Substitutions in an antibody Fv modelled against bacterial hemerythrin

The target was a bacterial hemerythrin, from a family of oxygen-binding di-iron proteins. The site was a mostly helical surface with an adjoining loop, mixing hydrophobic, polar and charged side chains. All structures and binding outcomes were computed, and none has been tested by experiment.

Target sequence: MASLVWSDDFATKVFEIDVQHKTLFTMVNELDHAMQHGKGKQFLGKLLSDLVHYTKSHFETEERFMREHGYPGYDEHKEKHDKMTRKVLDVQKEFESGNAHLTLGVMVFLQNWLTEHILKTDLRFGQFLGRKDSPRQAAAG

Starting Fv: VH: QVQLQQSGTELVMPGASVKMSCKASGYTSTSDYIHWVKQRPGQGLEWIGSILFGSGVTSHNEKFKGKATLTVDESSSTAYMQLSSLTSEDSAVYFCSRRSPREPGMRYWGQGTSVTVSS VL: DIVLTQSPAILSVSPGERVSFSCRASQNVNKFLHWYQQRTNESPRLIIKYATTLESGIPSRFSGSGSGTDFTLSINSVESEDIADYYCQQGLSAPLTFGGGTKLELK

Backbone model:
Amino acid sequence: MASLVWSDDFATKVFEIDVQHKTLFTMVNELDHAMQHGKGKQFLGKLLSDLVHYTKSHFETEERFMREHGYPGYDEHKEKHDKMTRKVLDVQKEFESGNAHLTLGVMVFLQNWLTEHILKTDLRFGQFLGRKDSPRQAAAG
Amino acid sequence: QVQLQQSGTELVMPGASVKMSCKASGYTSTSDYIHWVKQRPGQGLEWIGSILFGSGVTSHNEKFKGKATLTVDESSSTAYMQLSSLTSEDSAVYFCSRRSPREPGMRYWGQGTSVTVSS
Amino acid sequence: DIVLTQSPAILSVSPGERVSFSCRASQNVNKFLHWYQQRTNESPRLIIKYATTLESGIPSRFSGSGSGTDFTLSINSVESEDIADYYCQQGLSAPLTFGGGTKLELK
């Protein structure tokens, strides 16, 4: 069983983001479980659609926080979000049209992208928000 | 207009369990958080944990893991909290609060459920 | 855990006075700091969200300022209905935490 298991290593320490990451883990695990137990196309399609919708909503939340708090890495982070959004939409379209099946390889890709994105990029944003010293106004200097 | 109605006062024996409810009316969203907050007599506020209304995903204050169990029933728009192995330290008013993920802060509060653990 | 330290524990003021409540966080919480009013035997009531934003329906005499670790709630002219306990709360990191509260009373 290649289930995602939450641990404190994934914690950005931003409550909103961490709850949403846990929700994404649950949704990916549910889709993987349904695929491994041979659920029908209609059921898998619903789970995939829910995952795609939630992923977009989650990215919008992170991007809003980044803009509201002046995160210097916003543009790079958004570009990664946009690329992943396009990829999951492509997976959904191919699945719904019957051109592709949900495979173990697709599920491994989703799991790896999610965990690596959190560990390599989202944690950095969390550290920015939680810094002890507040960003100073640009000083004459 | 969101209203949260909590279940009534509980007088219980040490070692027992109690399950209280928090029913939402007016507006229900699967993305909303239900937070639970403890207030002992004459003391401040302590966050117990939260649960997402639709998915059931929880976040707990470590102090309350094993003590408090959070659940939701989406069809009845009701969140539940069960407290187990009650002691006098659990005598308190317990509030539920509901919050949309897009709105910061605990905006909507129930009236509180008073729990008294008698000796 | 992020500790929120409120001071003073009690504020005694006359009606019409300006009053300020202090909340200091043990770690940077950016603007994820909220203020609540709780009158005797009532539920808490959100008054300031996100450090500075006044909640709908709250009188304009209330205001909030600060970011990072130091936050202030102010009432520019205290009225008798403002007698309550006031709590700050950080919403950035679990466990979510409240300050110990400041009691506002009239002289």

Residues are numbered sequentially along each chain, without an antibody numbering scheme. In the starting model, the heavy chain faced target F15, E16, V19, K22 and T23, while the light chain extended from target K13 to F15 across to F65, H69 and L129. Each candidate was built from the running best and compared with it.

(1) After heavy-chain Y33F and S59Y, predicted affinity for the target was reduced. Y33, in CDR-H1, had lain against target F15, E16 and V19 and hydrogen-bonded to E16, while S59, in CDR-H2, had only grazed target F15, V19 and K22. The candidate had no reliable pose. Phenylalanine lacks the bonding hydroxyl and tyrosine needs far more room than serine, but their effects could not be separated. Neither was kept.

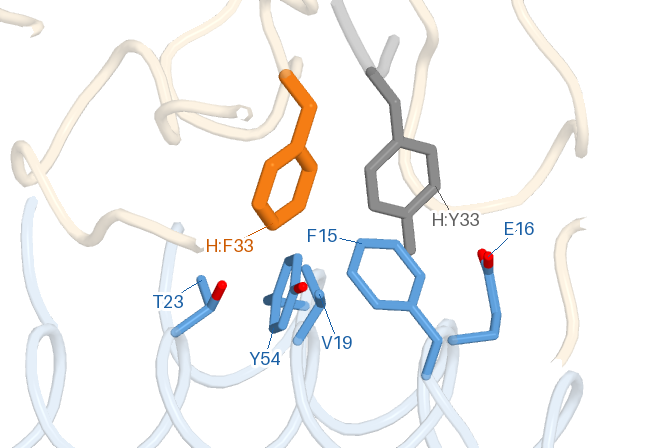
Heavy-chain Y33F near target F15, E16 and V19, with the old side chain gray, the new one orange and target residues blue. The close-ups each come from a single predicted structure, whose polar contacts are dashed; only those that persist from model to model count as bonds in the text.

(2) For the candidate carrying heavy-chain S50D and light-chain Y50D, the computed verdict was an impaired binder. Heavy-chain S50, in CDR-H2, had sat at the edge of target F15. Light-chain Y50, in CDR-L2, had hydrogen-bonded to target E68 and H69 and rested against H69. No dependable pose emerged, and both substitutions were dropped. One carboxylate beside a hydrophobic ring and another beside a glutamate were each plausible liabilities.

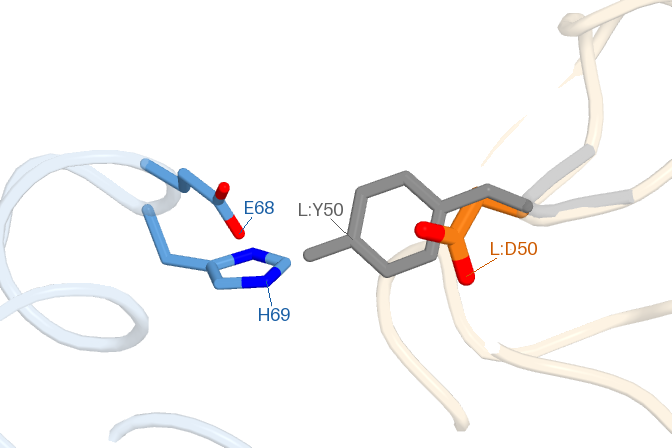
Light-chain Y50D with target E68 and H69, the variant overlaid on the earlier design's pose.

(3) Once light-chain S93T was in the sequence, predicted affinity was about the same. Threonine retained this CDR-L3 position's hydrogen bond to the backbone of target K13, as its hydroxyl allows, and added side-chain contact with K13. Elsewhere, light-chain Y50 lost its hold on target H69, which may have offset the gain. The starting design remained the running best.

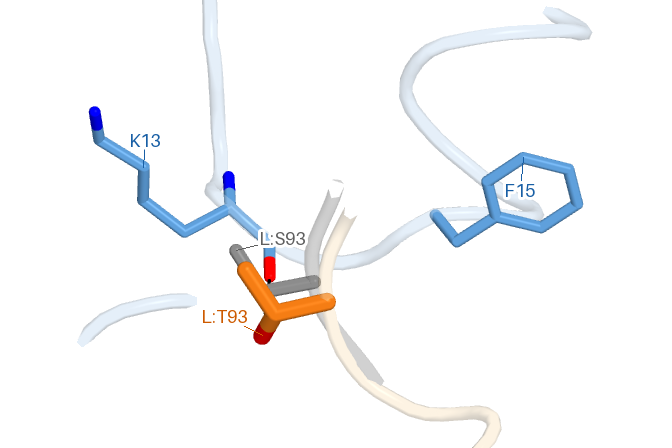
Light-chain S93T with target K13 and F15.

(4) With heavy-chain Y33K and light-chain Y50Q included, the binder was expected to underperform the running best by a wide margin. The tyrosines had supplied ring surfaces and hydrogen bonds on opposite sides of the site, around target E16 and H69 respectively. Their flexible replacements yielded no credible pose and were discarded. Lysine might in principle have paired with target E16, but it would also have brought a charge close to target F15 and V19.

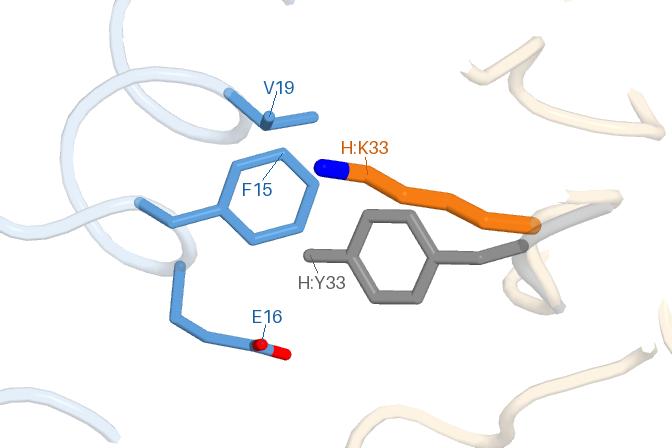
Heavy-chain Y33K with target F15, E16 and V19, the variant superimposed on the earlier design's pose.

(5) In the models, heavy-chain R99Y with light-chain F32I appeared to compromise binding severely. R99, in CDR-H3, had formed a salt bridge with target E16, and F32, in CDR-L1, had nestled among target F65, H69 and L129. Tyrosine cannot supply that charge, and isoleucine offers less reach and no aromatic face. Either loss could explain why the complex could not be placed with confidence. Both original residues stayed.

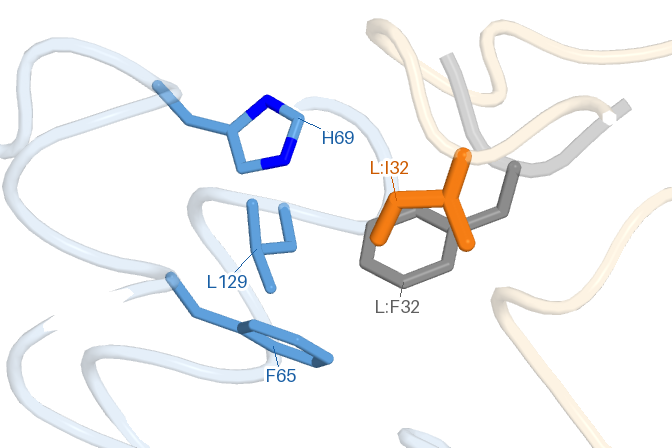
Light-chain F32I with target F65, H69 and L129.

(6) Following heavy-chain V57K and light-chain N30Y, predicted affinity fell sharply. V57, in CDR-H2, had leaned on target K22 and T23, and N30, in CDR-L1, had hydrogen-bonded to target H69. The pose became uncertain and the pair was rejected. The new lysine may have been repelled by target K22, or the tyrosine may have been too large for a position suited to a small amide.

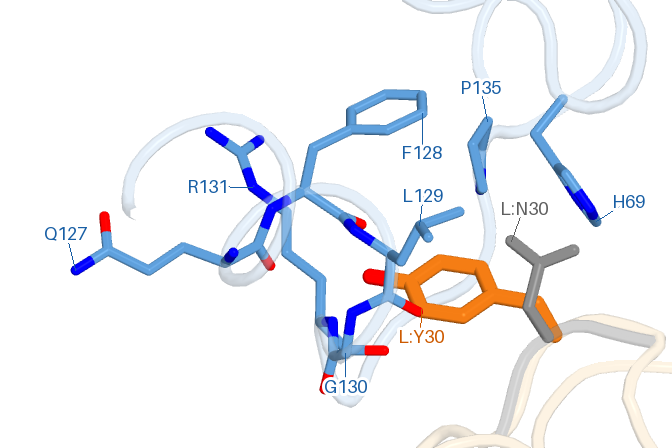
Light-chain N30Y with target H69, L129, G130 and R131, the variant overlaid on the earlier design's pose.

(7) For heavy-chain Y33F combined with light-chain N30F, the computed verdict was a greatly impaired binder. These substitutions removed the groups that had hydrogen-bonded to target E16 and H69, respectively, and no trustworthy pose remained. A ring at light-chain position 30 had again accompanied a large decline, although again with a second substitution. The running best was unchanged.

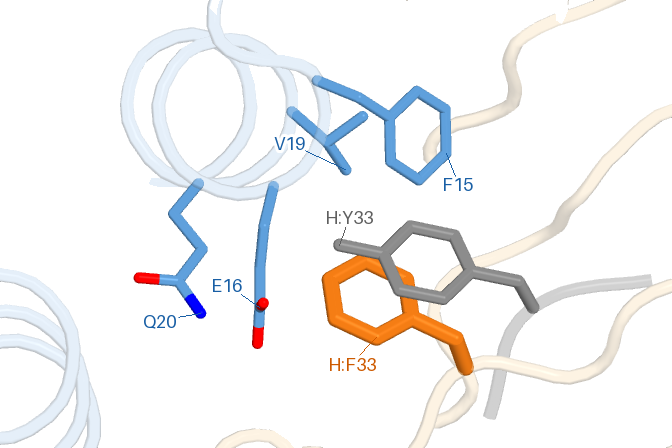
Heavy-chain Y33F with target F15, E16, V19 and Q20.

(8) Once heavy-chain L52V and R102K were in the sequence, predicted affinity was higher. In CDR-H2, L52 had pressed against target V19, whereas the shorter valine only brushed V19 and T23. In CDR-H3, R102 had been close to the like-charged target R64, whereas lysine made no persistent target contact. Light-chain Y50 also lost its close fit against target H69. Relief of charge repulsion was a plausible source of the gain, but neither substitution was tested alone. Both entered the running best.

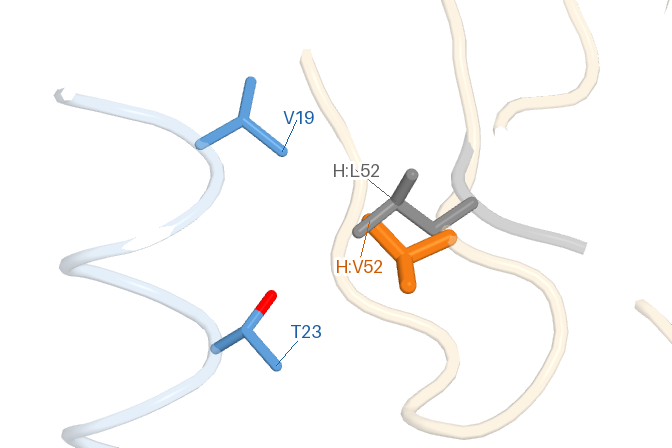
Heavy-chain L52V with target V19 and T23.

(9) With heavy-chain Y33R and light-chain N30F included, the binder was expected to fall far below the running best. Y33 had still held target F15, E16 and V19, and N30 had hydrogen-bonded to target H69 while lying against H69 and L129. The candidate had no reliable pose and was set aside. It repeated two suspect features, a cation at heavy-chain position 33 and a ring at light-chain position 30, without distinguishing them.

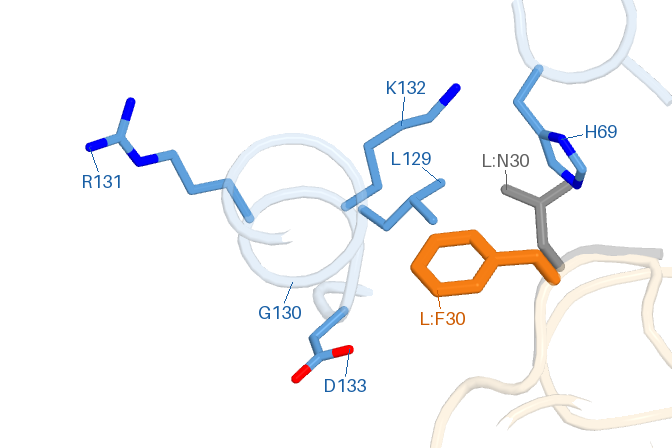
Light-chain N30F with target H69, L129, G130 and R131.

(10) According to the models, heavy-chain Y33H with light-chain K31R appeared roughly neutral for binding. Histidine, a smaller polar ring, preserved tyrosine's contact with target F15 and V19 and its hydrogen bond to E16. In CDR-L1, K31 had rested on target H69, but arginine only skimmed E68 and H69. Heavy-chain S31 gained contact with target Y54 and heavy-chain S55 bonded to target T23, while light-chain S93 lost its bond to target K13. These changes seemed to balance, and neither substitution was carried forward.

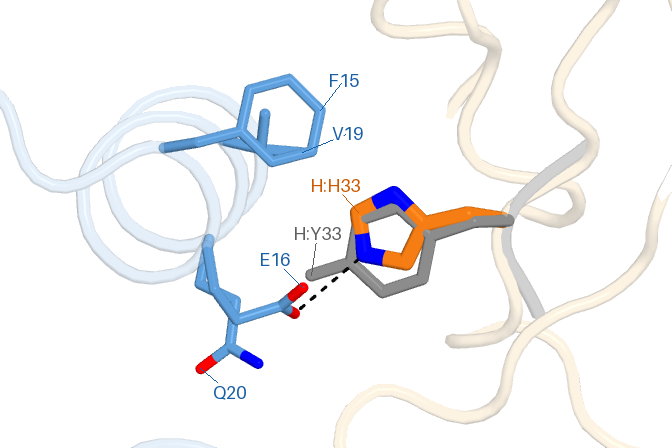
Heavy-chain Y33H with target F15, E16, V19 and Q20.

(11) After heavy-chain Y33E and S55N, predicted affinity was reduced. Glutamate kept contact with target V19 but gave up tyrosine's interactions with F15 and E16. In CDR-H2, asparagine settled against target T26, which serine had hardly reached. Heavy-chain S31 and R99 gained contact with target Y54 and E16, respectively, and light-chain S93 lost its bond to target K13. An acid near target E16 probably cost more than these gains returned. The pair was not kept.

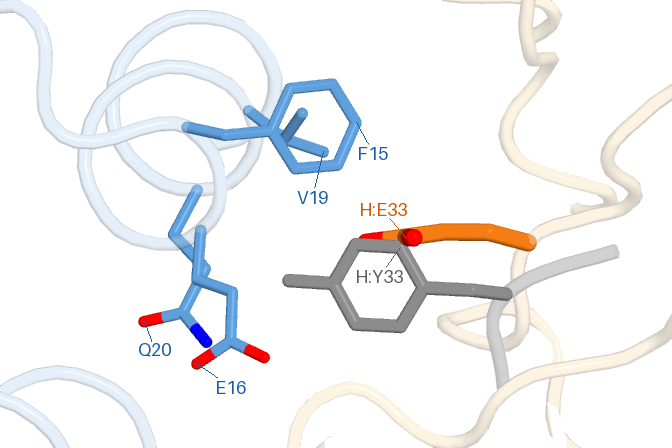
Heavy-chain Y33E with target F15, E16, V19 and Q20.

(12) For light-chain N28Q with L92E, the computed verdict was a weaker binder. At CDR-L1 position 28, faint contact shifted from target L129, G130 and R131 to K132 and D133. L92, in CDR-L3, had lain against target V14 and L129 and shared a backbone hydrogen bond with target F15, whereas glutamate lost that bond and only grazed all three. Light-chain A94 gained contact with target F15, but light-chain S93 lost its bond to target K13. Loosening of CDR-L3 may have explained the decline, and both substitutions were dropped.

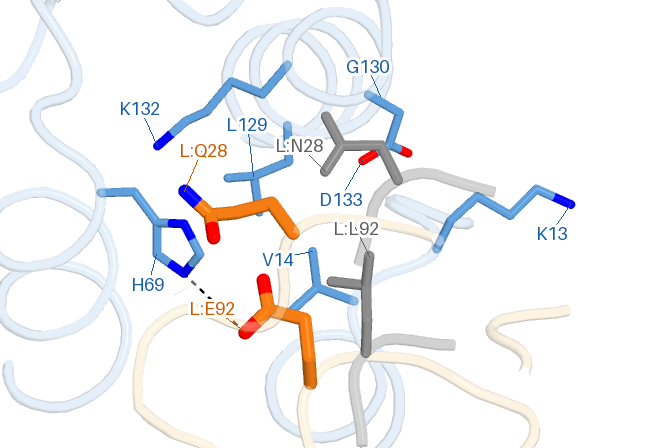
Light-chain L92E and N28Q with target K13, V14, L129, G130, K132 and D133.

(13) Once light-chain L92K was in the sequence, predicted affinity was much higher. Lysine kept the backbone hydrogen bond to target F15 but gave up leucine's contact with V14 and L129. Light-chain F32 now reached target V14, and heavy-chain S55 met and hydrogen-bonded to target T23, suggesting a slight reseating of the Fv. The contrast with glutamate hinted at a preference for positive charge, but no new salt bridge appeared, and the contacts did not fully explain so large a gain. The substitution joined the running best.

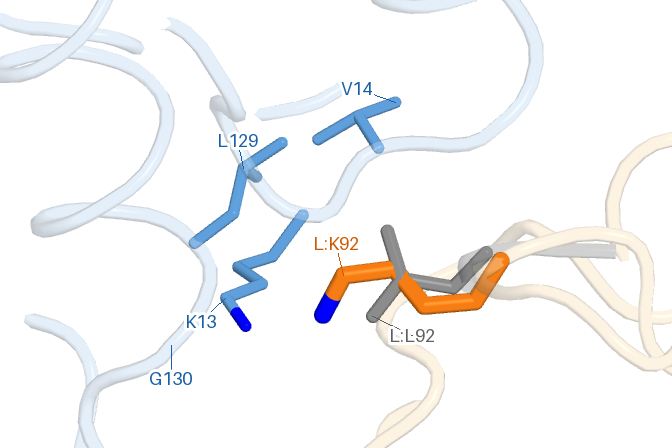
Light-chain L92K with target K13, V14, L129 and G130.

(14) With heavy-chain Y33I and S55Y included, the binder was expected to outbind the running best. Isoleucine gave up tyrosine's hydrogen bond to target E16 and made only slight contact with V19, so that bond was dispensable in this setting. Y55 exchanged serine's hydrogen bond to target T23 for a broad contact across T23, T26 and M27, and light-chain K92 came to rest against target V14. The ring's coverage of the target helix probably outweighed the lost bonds, though it was not tested alone. Both substitutions were carried forward.

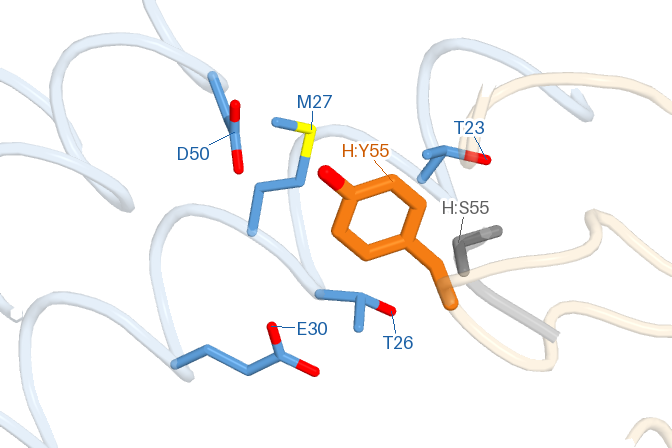
Heavy-chain S55Y with target T23, T26, M27, E30 and D50.

(15) In the models, heavy-chain I33F with Y55S appeared to compromise binding. Phenylalanine made much fuller contact than isoleucine, reaching target F15, E16, V19 and Q20. Serine, however, left target T26 and M27 uncovered and scarcely reached T23. A decline despite the richer contact at position 33 supported the inference that Y55 mattered, although phenylalanine could have carried its own cost. Neither substitution was kept.

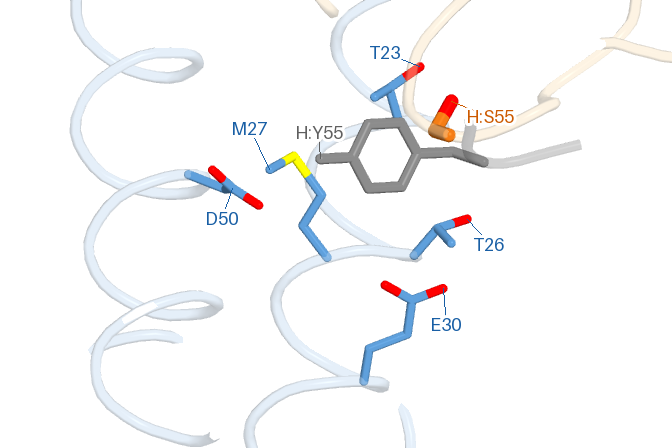
Heavy-chain Y55S with target T23, T26, M27, E30 and D50.

Candidate 14 was the best design overall, carrying heavy-chain Y33I, L52V, S55Y and R102K and light-chain L92K. Its modelled interface was confident, and it was predicted to bind far better than the starting design.

Final Fv: VH: QVQLQQSGTELVMPGASVKMSCKASGYTSTSDIIHWVKQRPGQGLEWIGSIVFGYGVTSHNEKFKGKATLTVDESSSTAYMQLSSLTSEDSAVYFCSRRSPKEPGMRYWGQGTSVTVSS VL: DIVLTQSPAILSVSPGERVSFSCRASQNVNKFLHWYQQRTNESPRLIIKYATTLESGIPSRFSGSGSGTDFTLSINSVESEDIADYYCQQGKSAPLTFGGGTKLELK

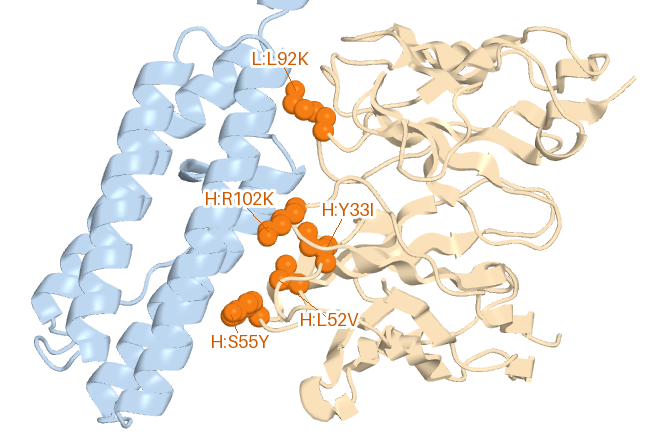
The whole final complex, with the target pale blue, the binder pale orange and the side chains that differ from the start as orange spheres.

The predictions favored a binder that enclosed target F15, here with heavy-chain H35, W47 and S59 and light-chain A94 and L96, and that met target E16 with a cation, heavy-chain R99. Along the same helix, they favored a broad ring at heavy-chain position 55 over target T23, T26 and M27, with compact, uncharged V57 beside target K22. On the light chain, they favored aromatic F32 and Y50 around target F65, a small amide at position 30 beside target H69 and L129, and lysine at position 92 with its backbone bond to target F15 intact. Only that lysine's benefit was shown by a single substitution, so the other preferences remain inferences.

The predictions disfavored candidates with charged residues at heavy-chain position 33, where tyrosine, histidine and isoleucine were each accommodated, and those with bulky rings at light-chain position 30 or acids at position 50 of both chains or light-chain position 92. They also argued against bringing positive charge close to target K22 or R64.